# Fitting a Helical Minibinder to a Macro Domain

A methionine sat on the helical surface of the target, a macro domain-containing protein, offering its flexible, nonpolar side chain to an 89-residue minibinder. All structures and effects described here came from computation, not from experiment.

Target sequence: MNKIHYLKGDAVYPQARGNIIITHICNDIGVWGRGFVIALSARWMAPEIEFLIWRKEGNDFSLGNVQFVKVTPTITVANMIAQHDIISKNGVPPIRYEALEECLEKTAQKAVELEASIHMPRIGCGFAGGSWKTIEDIILKTIISKNIEVYVYDL

Starting binder: MSEEERRRLIEEAERAWEEYRRSGGREAAEAIYALAEKSLAEGDVVLAAYFYRVARRMGVEVDEEKVLAKLYAMGLSEEAPEFVRLLRR

Co-folded model of the target and the binder:
């Protein structure tokens, strides 16, 4: 049985060979300003550009949906809409676990299609207000169950 | 602008960005500014605003009044609020 690989490093410099999906959580209001997205934009312009276009022109810019952005011949970035807003409201944090599960199911299917490993920061644990134990369980259910290699990066 | 042309401009911008990160050149910054101008000429306000913002952060002078005048001259006045929001981020 595969398990999650925990590495030191930045997910924007993935430590595996072959095809790679880098995945991260986006909000449903079109903000690209804090956290992991700063590292993404420092390396590639396309993930932010395509997210902004998706917000303006997309029919499906909403919780549970994923945009895949090819940044090199072997690396694709997955913009997963799995948080509502960018701040807690009425004591409810931005994370939406049901949406995250939907996003990770779609990301796993893309990884099967591309024969890719999945790489991520500690998604959902910062400003999104999520519990890593809950998020880890969702990763196990959606991705590891499909025998896909997963790498989680701590700086 | 077509999806194919947009992808081509983004790829060109990515090459200039990589060069700038490696060596910090005014040529790379001017290339991004030229892509902003081309994007605007093609009516792609998101791409134009993004490239103008990047070029400005790389040290290119971006005259908002002149750029907005171009936007208005193209009949894109309804896009101006979104364009300014993206440019000033």
């Amino acid at each position: 049985m595969n398990k999650i690989h925990y590495l030191k490093g930045d997910a924007v410099y993935p430590q595996a060979r072959g095809n790679i999906i880098i995945t991260h959580i986006c909000n449903d209001i079109g903000v690209w300003g804090r956290g992991f997205v700063i590292a993404l934009s420092a390396r590639w312009m396309a993930p932010e550009i395509e997210f902004l276009i998706w917000r303006k022109e997309g029919n499906d810019f909403s919780l549970g949906n994923v945009q895949f952005v090819k940044v090199t011949p072997t690396i694709t970035v997955a913009n997963m809409i799995a948080q509502h807003d960018i701040i807690s409201k009425n004591g409810v944090p931005p994370i939406r676990y049901e949406a995250l599960e939907e996003c990770l199911e779609k990301t796993a299917q893309k990884a099967v299609e591309l024969e890719a490993s999945i790489h991520m920061p500690r998604i959902g644990c910062g400003f999104a207000g999520g519990s890593w134990k809950t998020i880890e369980d969702i990763i196990l259910k959606t991705i590891i169950s499909k025998n896909i290699e997963v790498y989680v990066y701590d700086l | 602008m077509s999806e194919e042309e947009r992808r081509r401009l983004i790829e060109e911008a990515e090459r200039a960005w990589e060069e700038y990160r490696r060596s910090g050149g005014r040529e790379a910054a001017e290339a991004i500014y030229a892509l902003a101008e081309k994007s605007l000429a093609e009516g792609d306000v998101v791409l134009a605003a993004y490239f103008y913002r990047v070029a400005r952060r790389m040290g290119v002078e971006v005259d908002e009044e002149k750029v907005l005048a171009k936007l208005y001259a193209m009949g894109l006045s309804e896009e101006a609020p979104e364009f300014v929001r993206l440019l000033r981020r």

That methionine was M45, and the target's site ran on through I49, L52 and I53, bordered by charged residues such as E48 and K56. The binder met it with helices 1, 3 and 5. Each design was made from, and compared with, the best one so far, called the template. Edits always refer to the binder and were carried forward only when they improved on the template.

## Across the three contacting helices

Where R6G, A13W and V46E were made together, predicted affinity fell steeply. The binder's R6 had touched the target's I53 and paired with its E57, A13 had grazed its M45, and V46 had rested against its L52, I53 and K56. No reliable complex emerged. Lost contacts, added bulk or a charge beside nonpolar residues could each have been responsible.

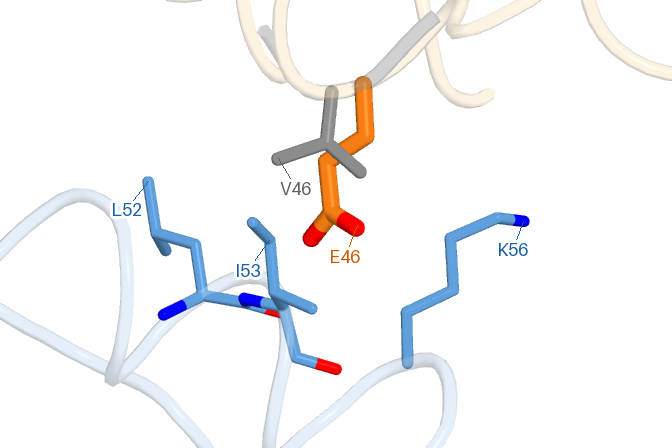
V46E, laid onto the template's pose near target L52, I53 and K56, with the old side chain gray, the new one orange and target residues blue. These views use one predicted model apiece and draw its polar contacts as dashes; the text goes by what most predictions agree on, which may be fewer bonds.

In comparison to the template, the binder carrying A13V, E79A and R89V showed a large loss of predicted affinity. Besides enlarging position 13, these edits removed the side chains that had formed a salt bridge with the target's K56 (E79) and a hydrogen bond to its W32 backbone (R89). The binder's placement became uncertain, and this design alone could not apportion blame.

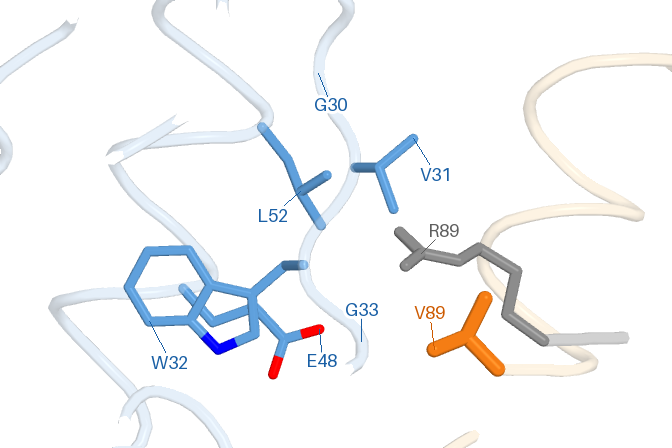
R89V, laid onto the template's pose near target G30, W32, E48 and L52.

## Around the target's M45 and I49

The next edit was I10R, and the result was predicted to be a far looser binder. Isoleucine had nestled against the target's A46 and I49. Arginine kept I49 and formed a salt bridge with the target's E50, but left A46, while the binder's F51 lost touch with I49. A new charge pair was apparently poor compensation for a close nonpolar fit.

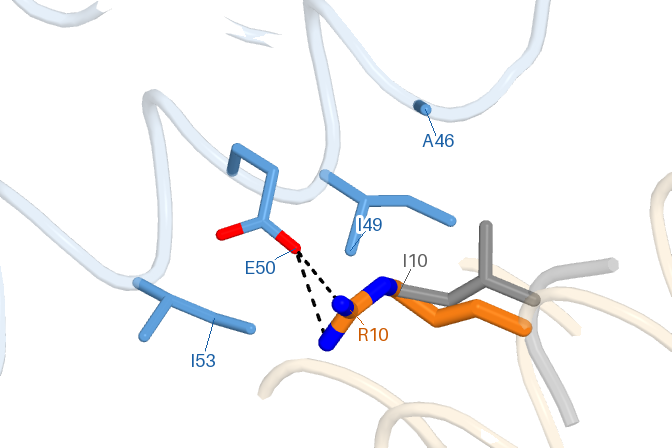
I10R beside target A46, I49, E50 and I53.

In the Y50W variant, modelled recognition of the target was much poorer. Tyrosine had spanned the target's M45, E48 and I49, whereas tryptophan lost E48. The binder's V46 also parted from the target's L52, and F51 from its I49. Although new contacts appeared elsewhere, the larger ring seemed to have unseated helix 3.

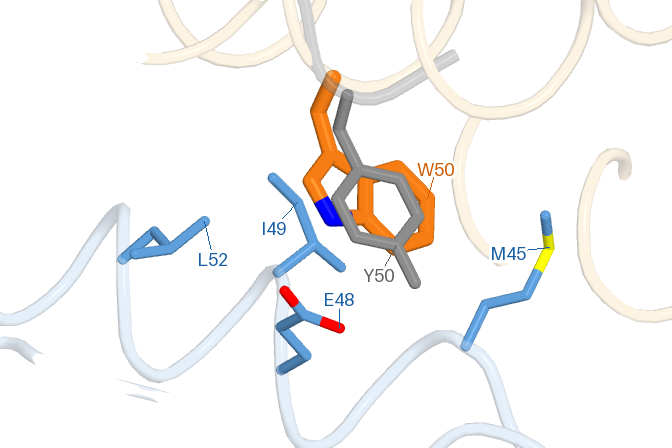
Y50W beside target M45, E48, I49 and L52.

The model said that E14F greatly weakened the interface. Glutamate had lain against the target's W44 and M45 and hydrogen-bonded to the backbone of M45 and A46. With phenylalanine, no dependable binding arrangement was found. Its ring could form no such bonds, and probably left that backbone without a polar partner.

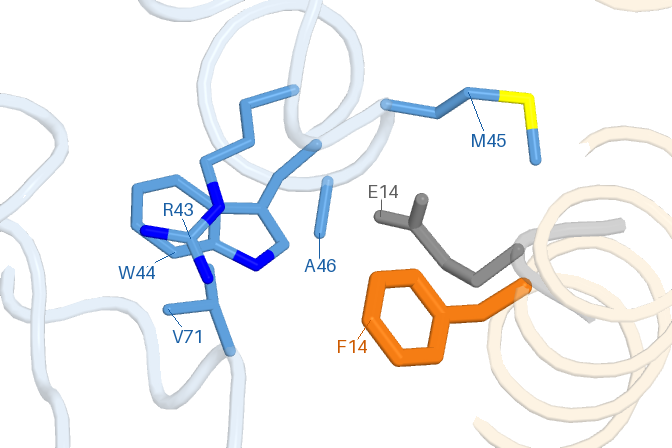
E14F near target R43, W44, M45 and A46.

When it came to A13V alone, predicted binding got much worse. Valine only brushed the target's M45, as alanine had, but the binder's E14 lost contact with the target's W44, and W17 lost its hydrogen bond to the A42 backbone. The binder's R6 also switched from the target's E57 to E50. Two extra methyl groups may have been enough to displace helix 1.

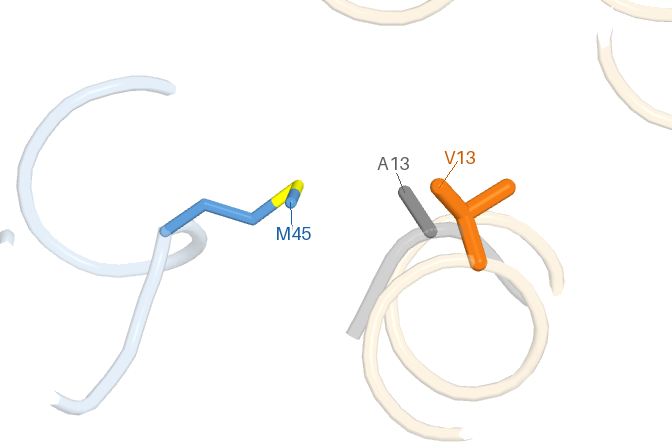
A13V beside target M45.

Where E11R, E14R and Y20F were combined, computed affinity dropped sharply. Neither E11 nor Y20 had made lasting contact with the target, so E14, with its bonds to the target's backbone, was the likeliest source of the loss. That remained a guess, since the edits came together and the complex could not be placed with confidence.

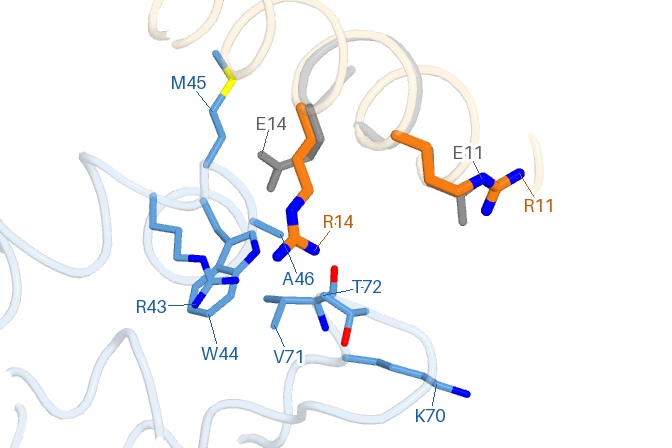
E14R and E11R, laid onto the template's pose near target R43 to A46 and K70 to T72.

## Helix 1 and the margins of the site

In comparison to the template, the binder carrying E12L showed a gain in predicted affinity. Neither residue at position 12 engaged the target, though the binder's Y50 gained a hydrogen bond to the target's E48. Leucine favors helices and might have steadied helix 1, but the contacts did not establish a cause. This design became the template.

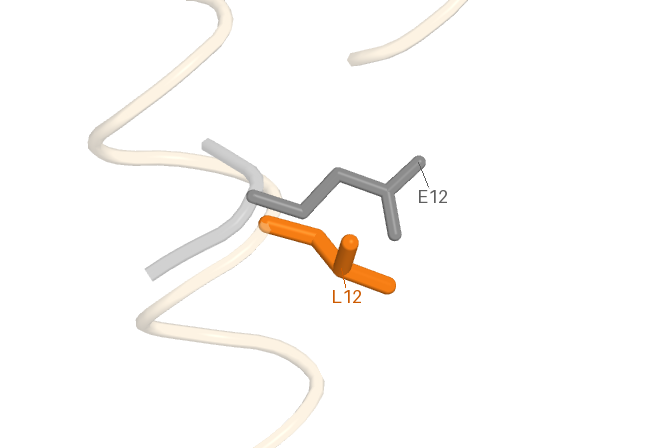
E12L, with no target residue close enough to be drawn.

A13I was evaluated next, and it gave a much looser binder in the prediction. In the new template, alanine sat directly against the target's M45. With isoleucine, the model could not settle on a complex. Like valine, isoleucine branches close to the backbone, and the gap probably had no room for it.

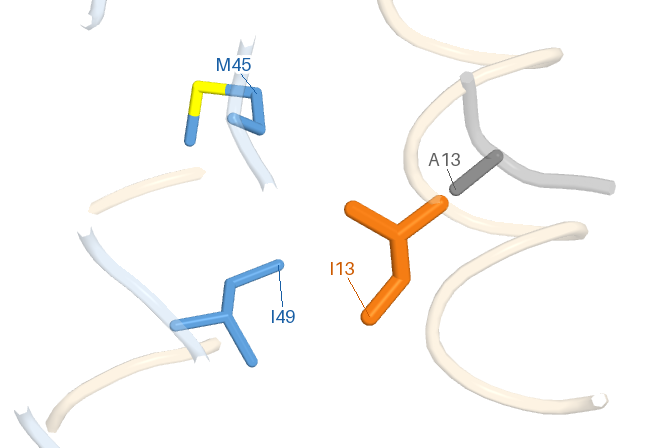
A13I near target M45 and I49.

In the R53Y variant, predicted recognition of the target was essentially intact. The binder's arginine had formed a salt bridge with the target's E48, while tyrosine found no regular partner. The bridge seemed to contribute little, as is common for charge pairs that compete with water. The template kept R53.

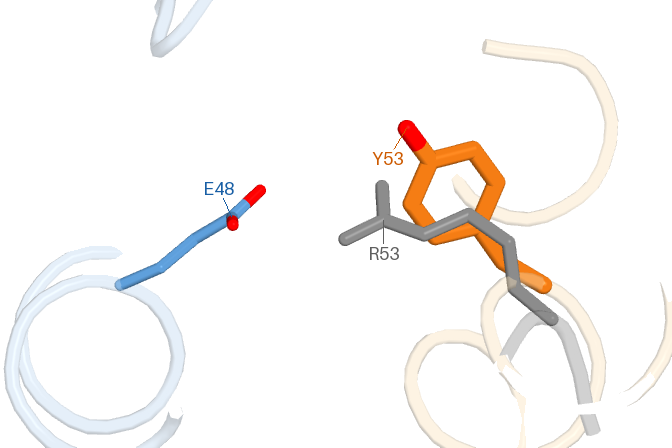
R53Y near target E48.

The model said that E14Q strengthened the interface. Glutamine preserved the contact with the target's W44 and the hydrogen bond to its M45 backbone, but exchanged the A46 backbone for that of R43. An amide can donate as well as accept hydrogen bonds, which may have suited this stretch better than a carboxylate. The edit was carried forward, although the binder's Y50 lost its bond to the target's E48 and F51 drew away from I49.

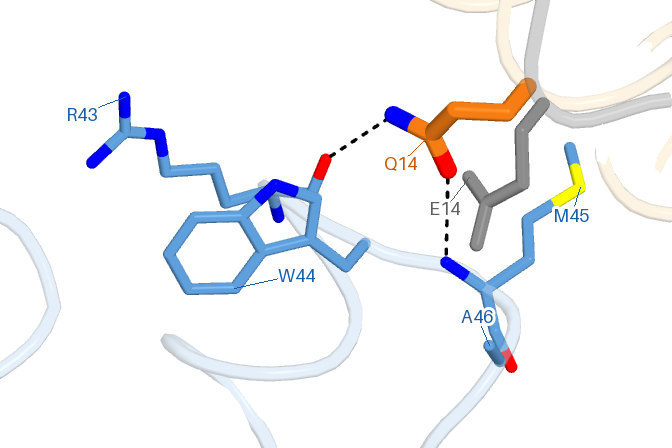
E14Q beside target R43, W44, M45 and A46.

When it came to Y33F, predicted binding stayed about where it was. Neither ring at this helix 2 position made sustained contact with the target, so the missing hydroxyl presumably had no role in the interface. The edit was not adopted.

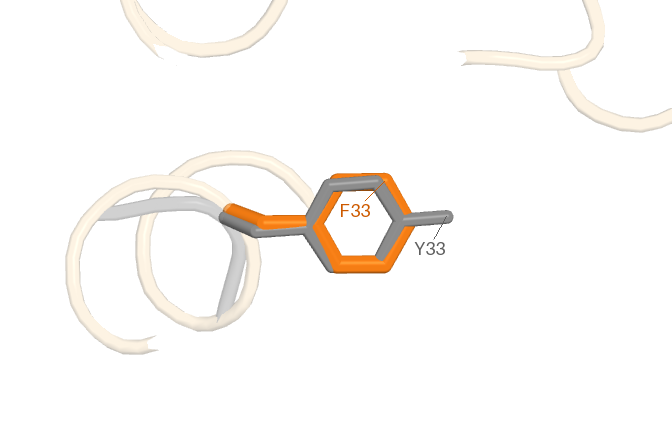
Y33F, with no target residue near enough to appear.

Where Q14V, W17F and R53N were made, expected affinity plunged. The binder's Q14 had hydrogen-bonded to the target's R43 and M45 backbone, and W17 to its A42 backbone while leaning on M45. Neither replacement could make those bonds, and no credible complex resulted. Since the R53 salt bridge had earlier seemed dispensable, suspicion fell on the helix 1 edits, though neither was isolated.

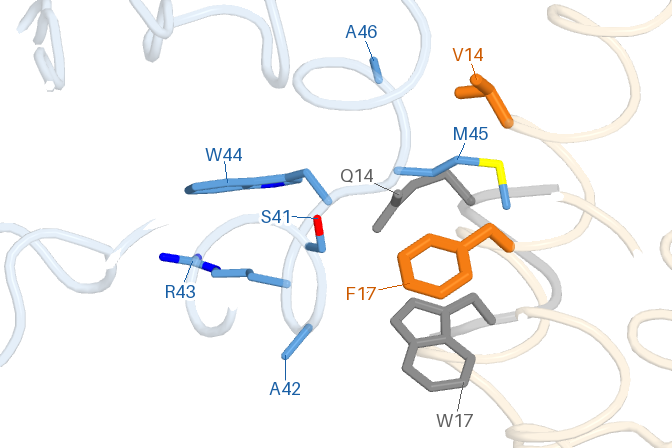
W17F and Q14V near target residues S41 to A46.

In comparison to the template, the binder carrying I10D showed a severe loss of computed affinity. Aspartate put a short, charged side chain where isoleucine had covered the target's A46 and I49, and the binding arrangement became unclear. With charges of both signs faring badly, position 10 appeared to need a nonpolar residue.

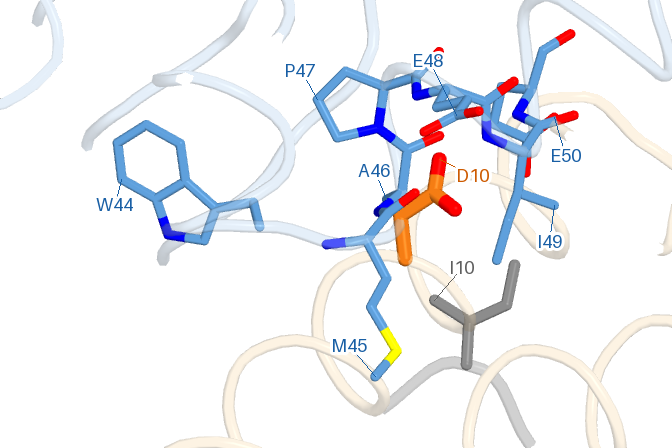
I10D, laid onto the template's pose near target A46, I49 and E50.

## Helix 5 and the methionine end of the site

M74L, L86V and R89A were evaluated together, and the result was predicted to be a tighter binder. Position 74 stayed clear of the target, V86 retained leucine's contact with the target's L52, and A89 gave up arginine's faint contacts with its W32 and E48. The binder's E82 now met the target's K56, and R85 hydrogen-bonded to its I29 and G30 backbone, though V54 left M45. Smaller side chains may have let helix 5 settle closer, but no single edit could be credited. All three entered the template.

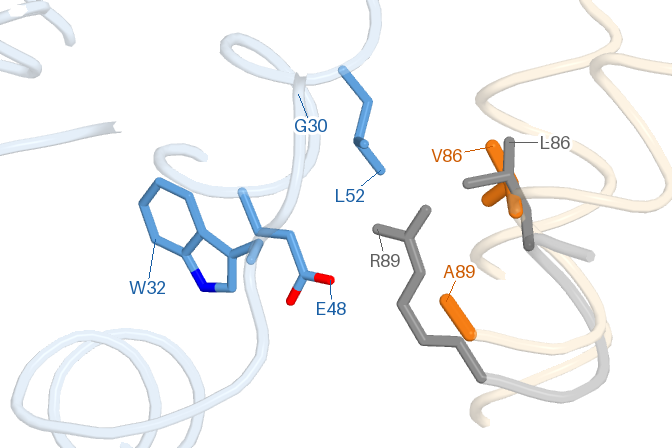
R89A and L86V near target G30, W32, E48 and L52.

In the A13L variant, predicted recognition was far poorer. Leucine touched the target's M45 just as alanine had, and the binder even regained contacts from Y50 to the target's E48 and from V54 to M45. The contacts therefore did not explain the loss. Still, every enlargement of position 13 had fared badly, suggesting limited room whatever the side chain's shape.

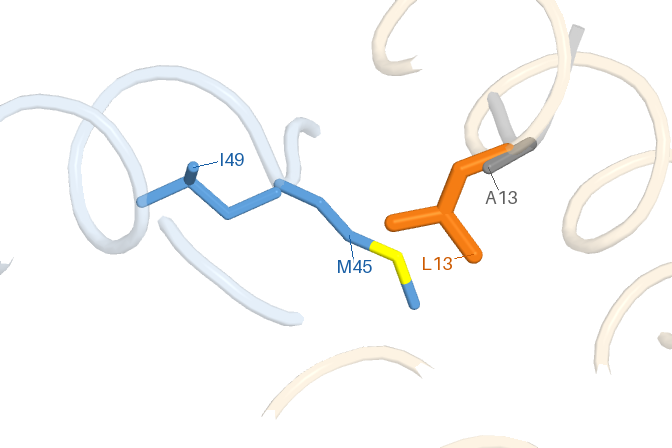
A13L beside target M45 and I49.

The model said that Q14H weakened the interface. Histidine stayed against the target's W44 but lost glutamine's hydrogen bonds to the R43 and M45 backbone. The binder's W17 also lost its bond to the target's A42, while gaining contact with R43. The rigid ring, though polar, apparently could not reach the groups that glutamine had.

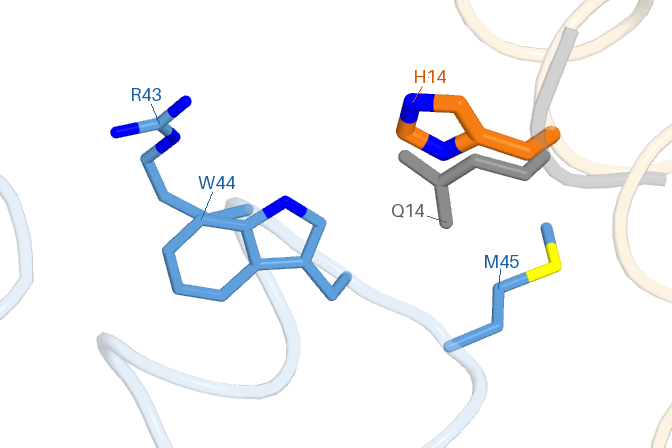
Q14H beside target R43, W44 and M45.

When it came to E82D, modelled binding was much the same. Glutamate had formed a salt bridge with the target's R55 and rested against its K56. The shorter aspartate paired with K56 instead, which looked like an even trade between neighboring positive charges. The template kept E82.

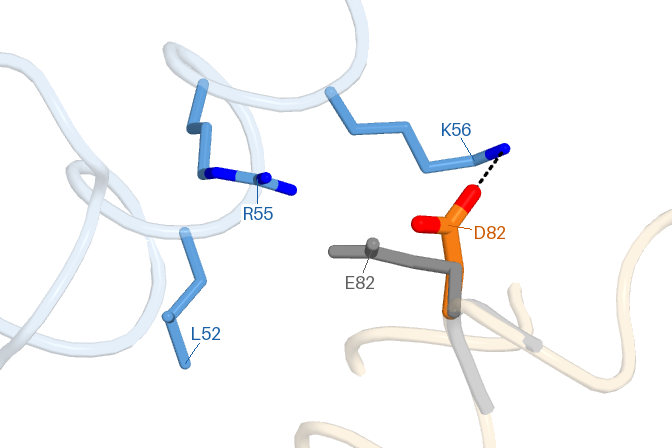
E82D near target L52, R55 and K56.

## The whole interface

The best design carried E12L, E14Q, M74L, L86V and R89A. It was predicted to bind far better than the starting binder, with a confidently modelled interface.

Final binder: MSEEERRRLIELAQRAWEEYRRSGGREAAEAIYALAEKSLAEGDVVLAAYFYRVARRMGVEVDEEKVLAKLYALGLSEEAPEFVRVLRA

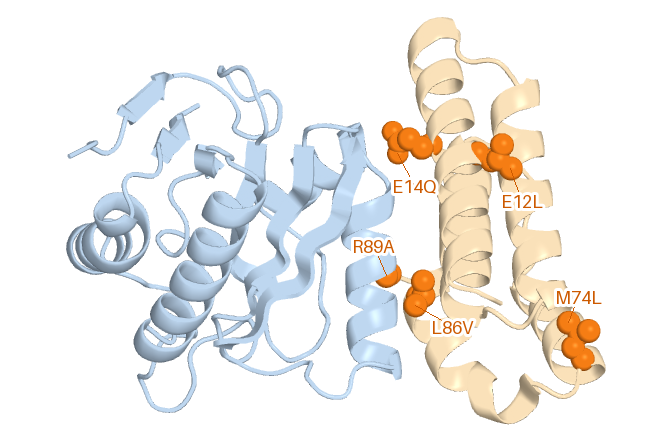
The final complex, with the target pale blue, the binder pale orange and side chains that differ from the start shown as orange spheres.

The predictions favored a close nonpolar fit over the target's M45, A46 and I49, with isoleucine at binder position 10, a small alanine at 13 and tyrosine at 50. The binder's L47 and F51 added cover for I49, V46 and V86 met the target's L52, and V46 and R6 reached its I53. Along the target's backbone from A42 to M45, the favored design offered hydrogen bonds from Q14, W17 and R21, with glutamine the best residue tried at 14.

The charged rim appeared more forgiving: position 53 could give up its salt bridge, and position 82 accepted either acid. On helix 5, the preferred arrangement paired E79 with the target's K56 and brought R85 to its I29 and G30 backbone. Above all, the predictions argued against a charge at 10, anything larger than alanine at 13, a ring at 14 and tryptophan at 50.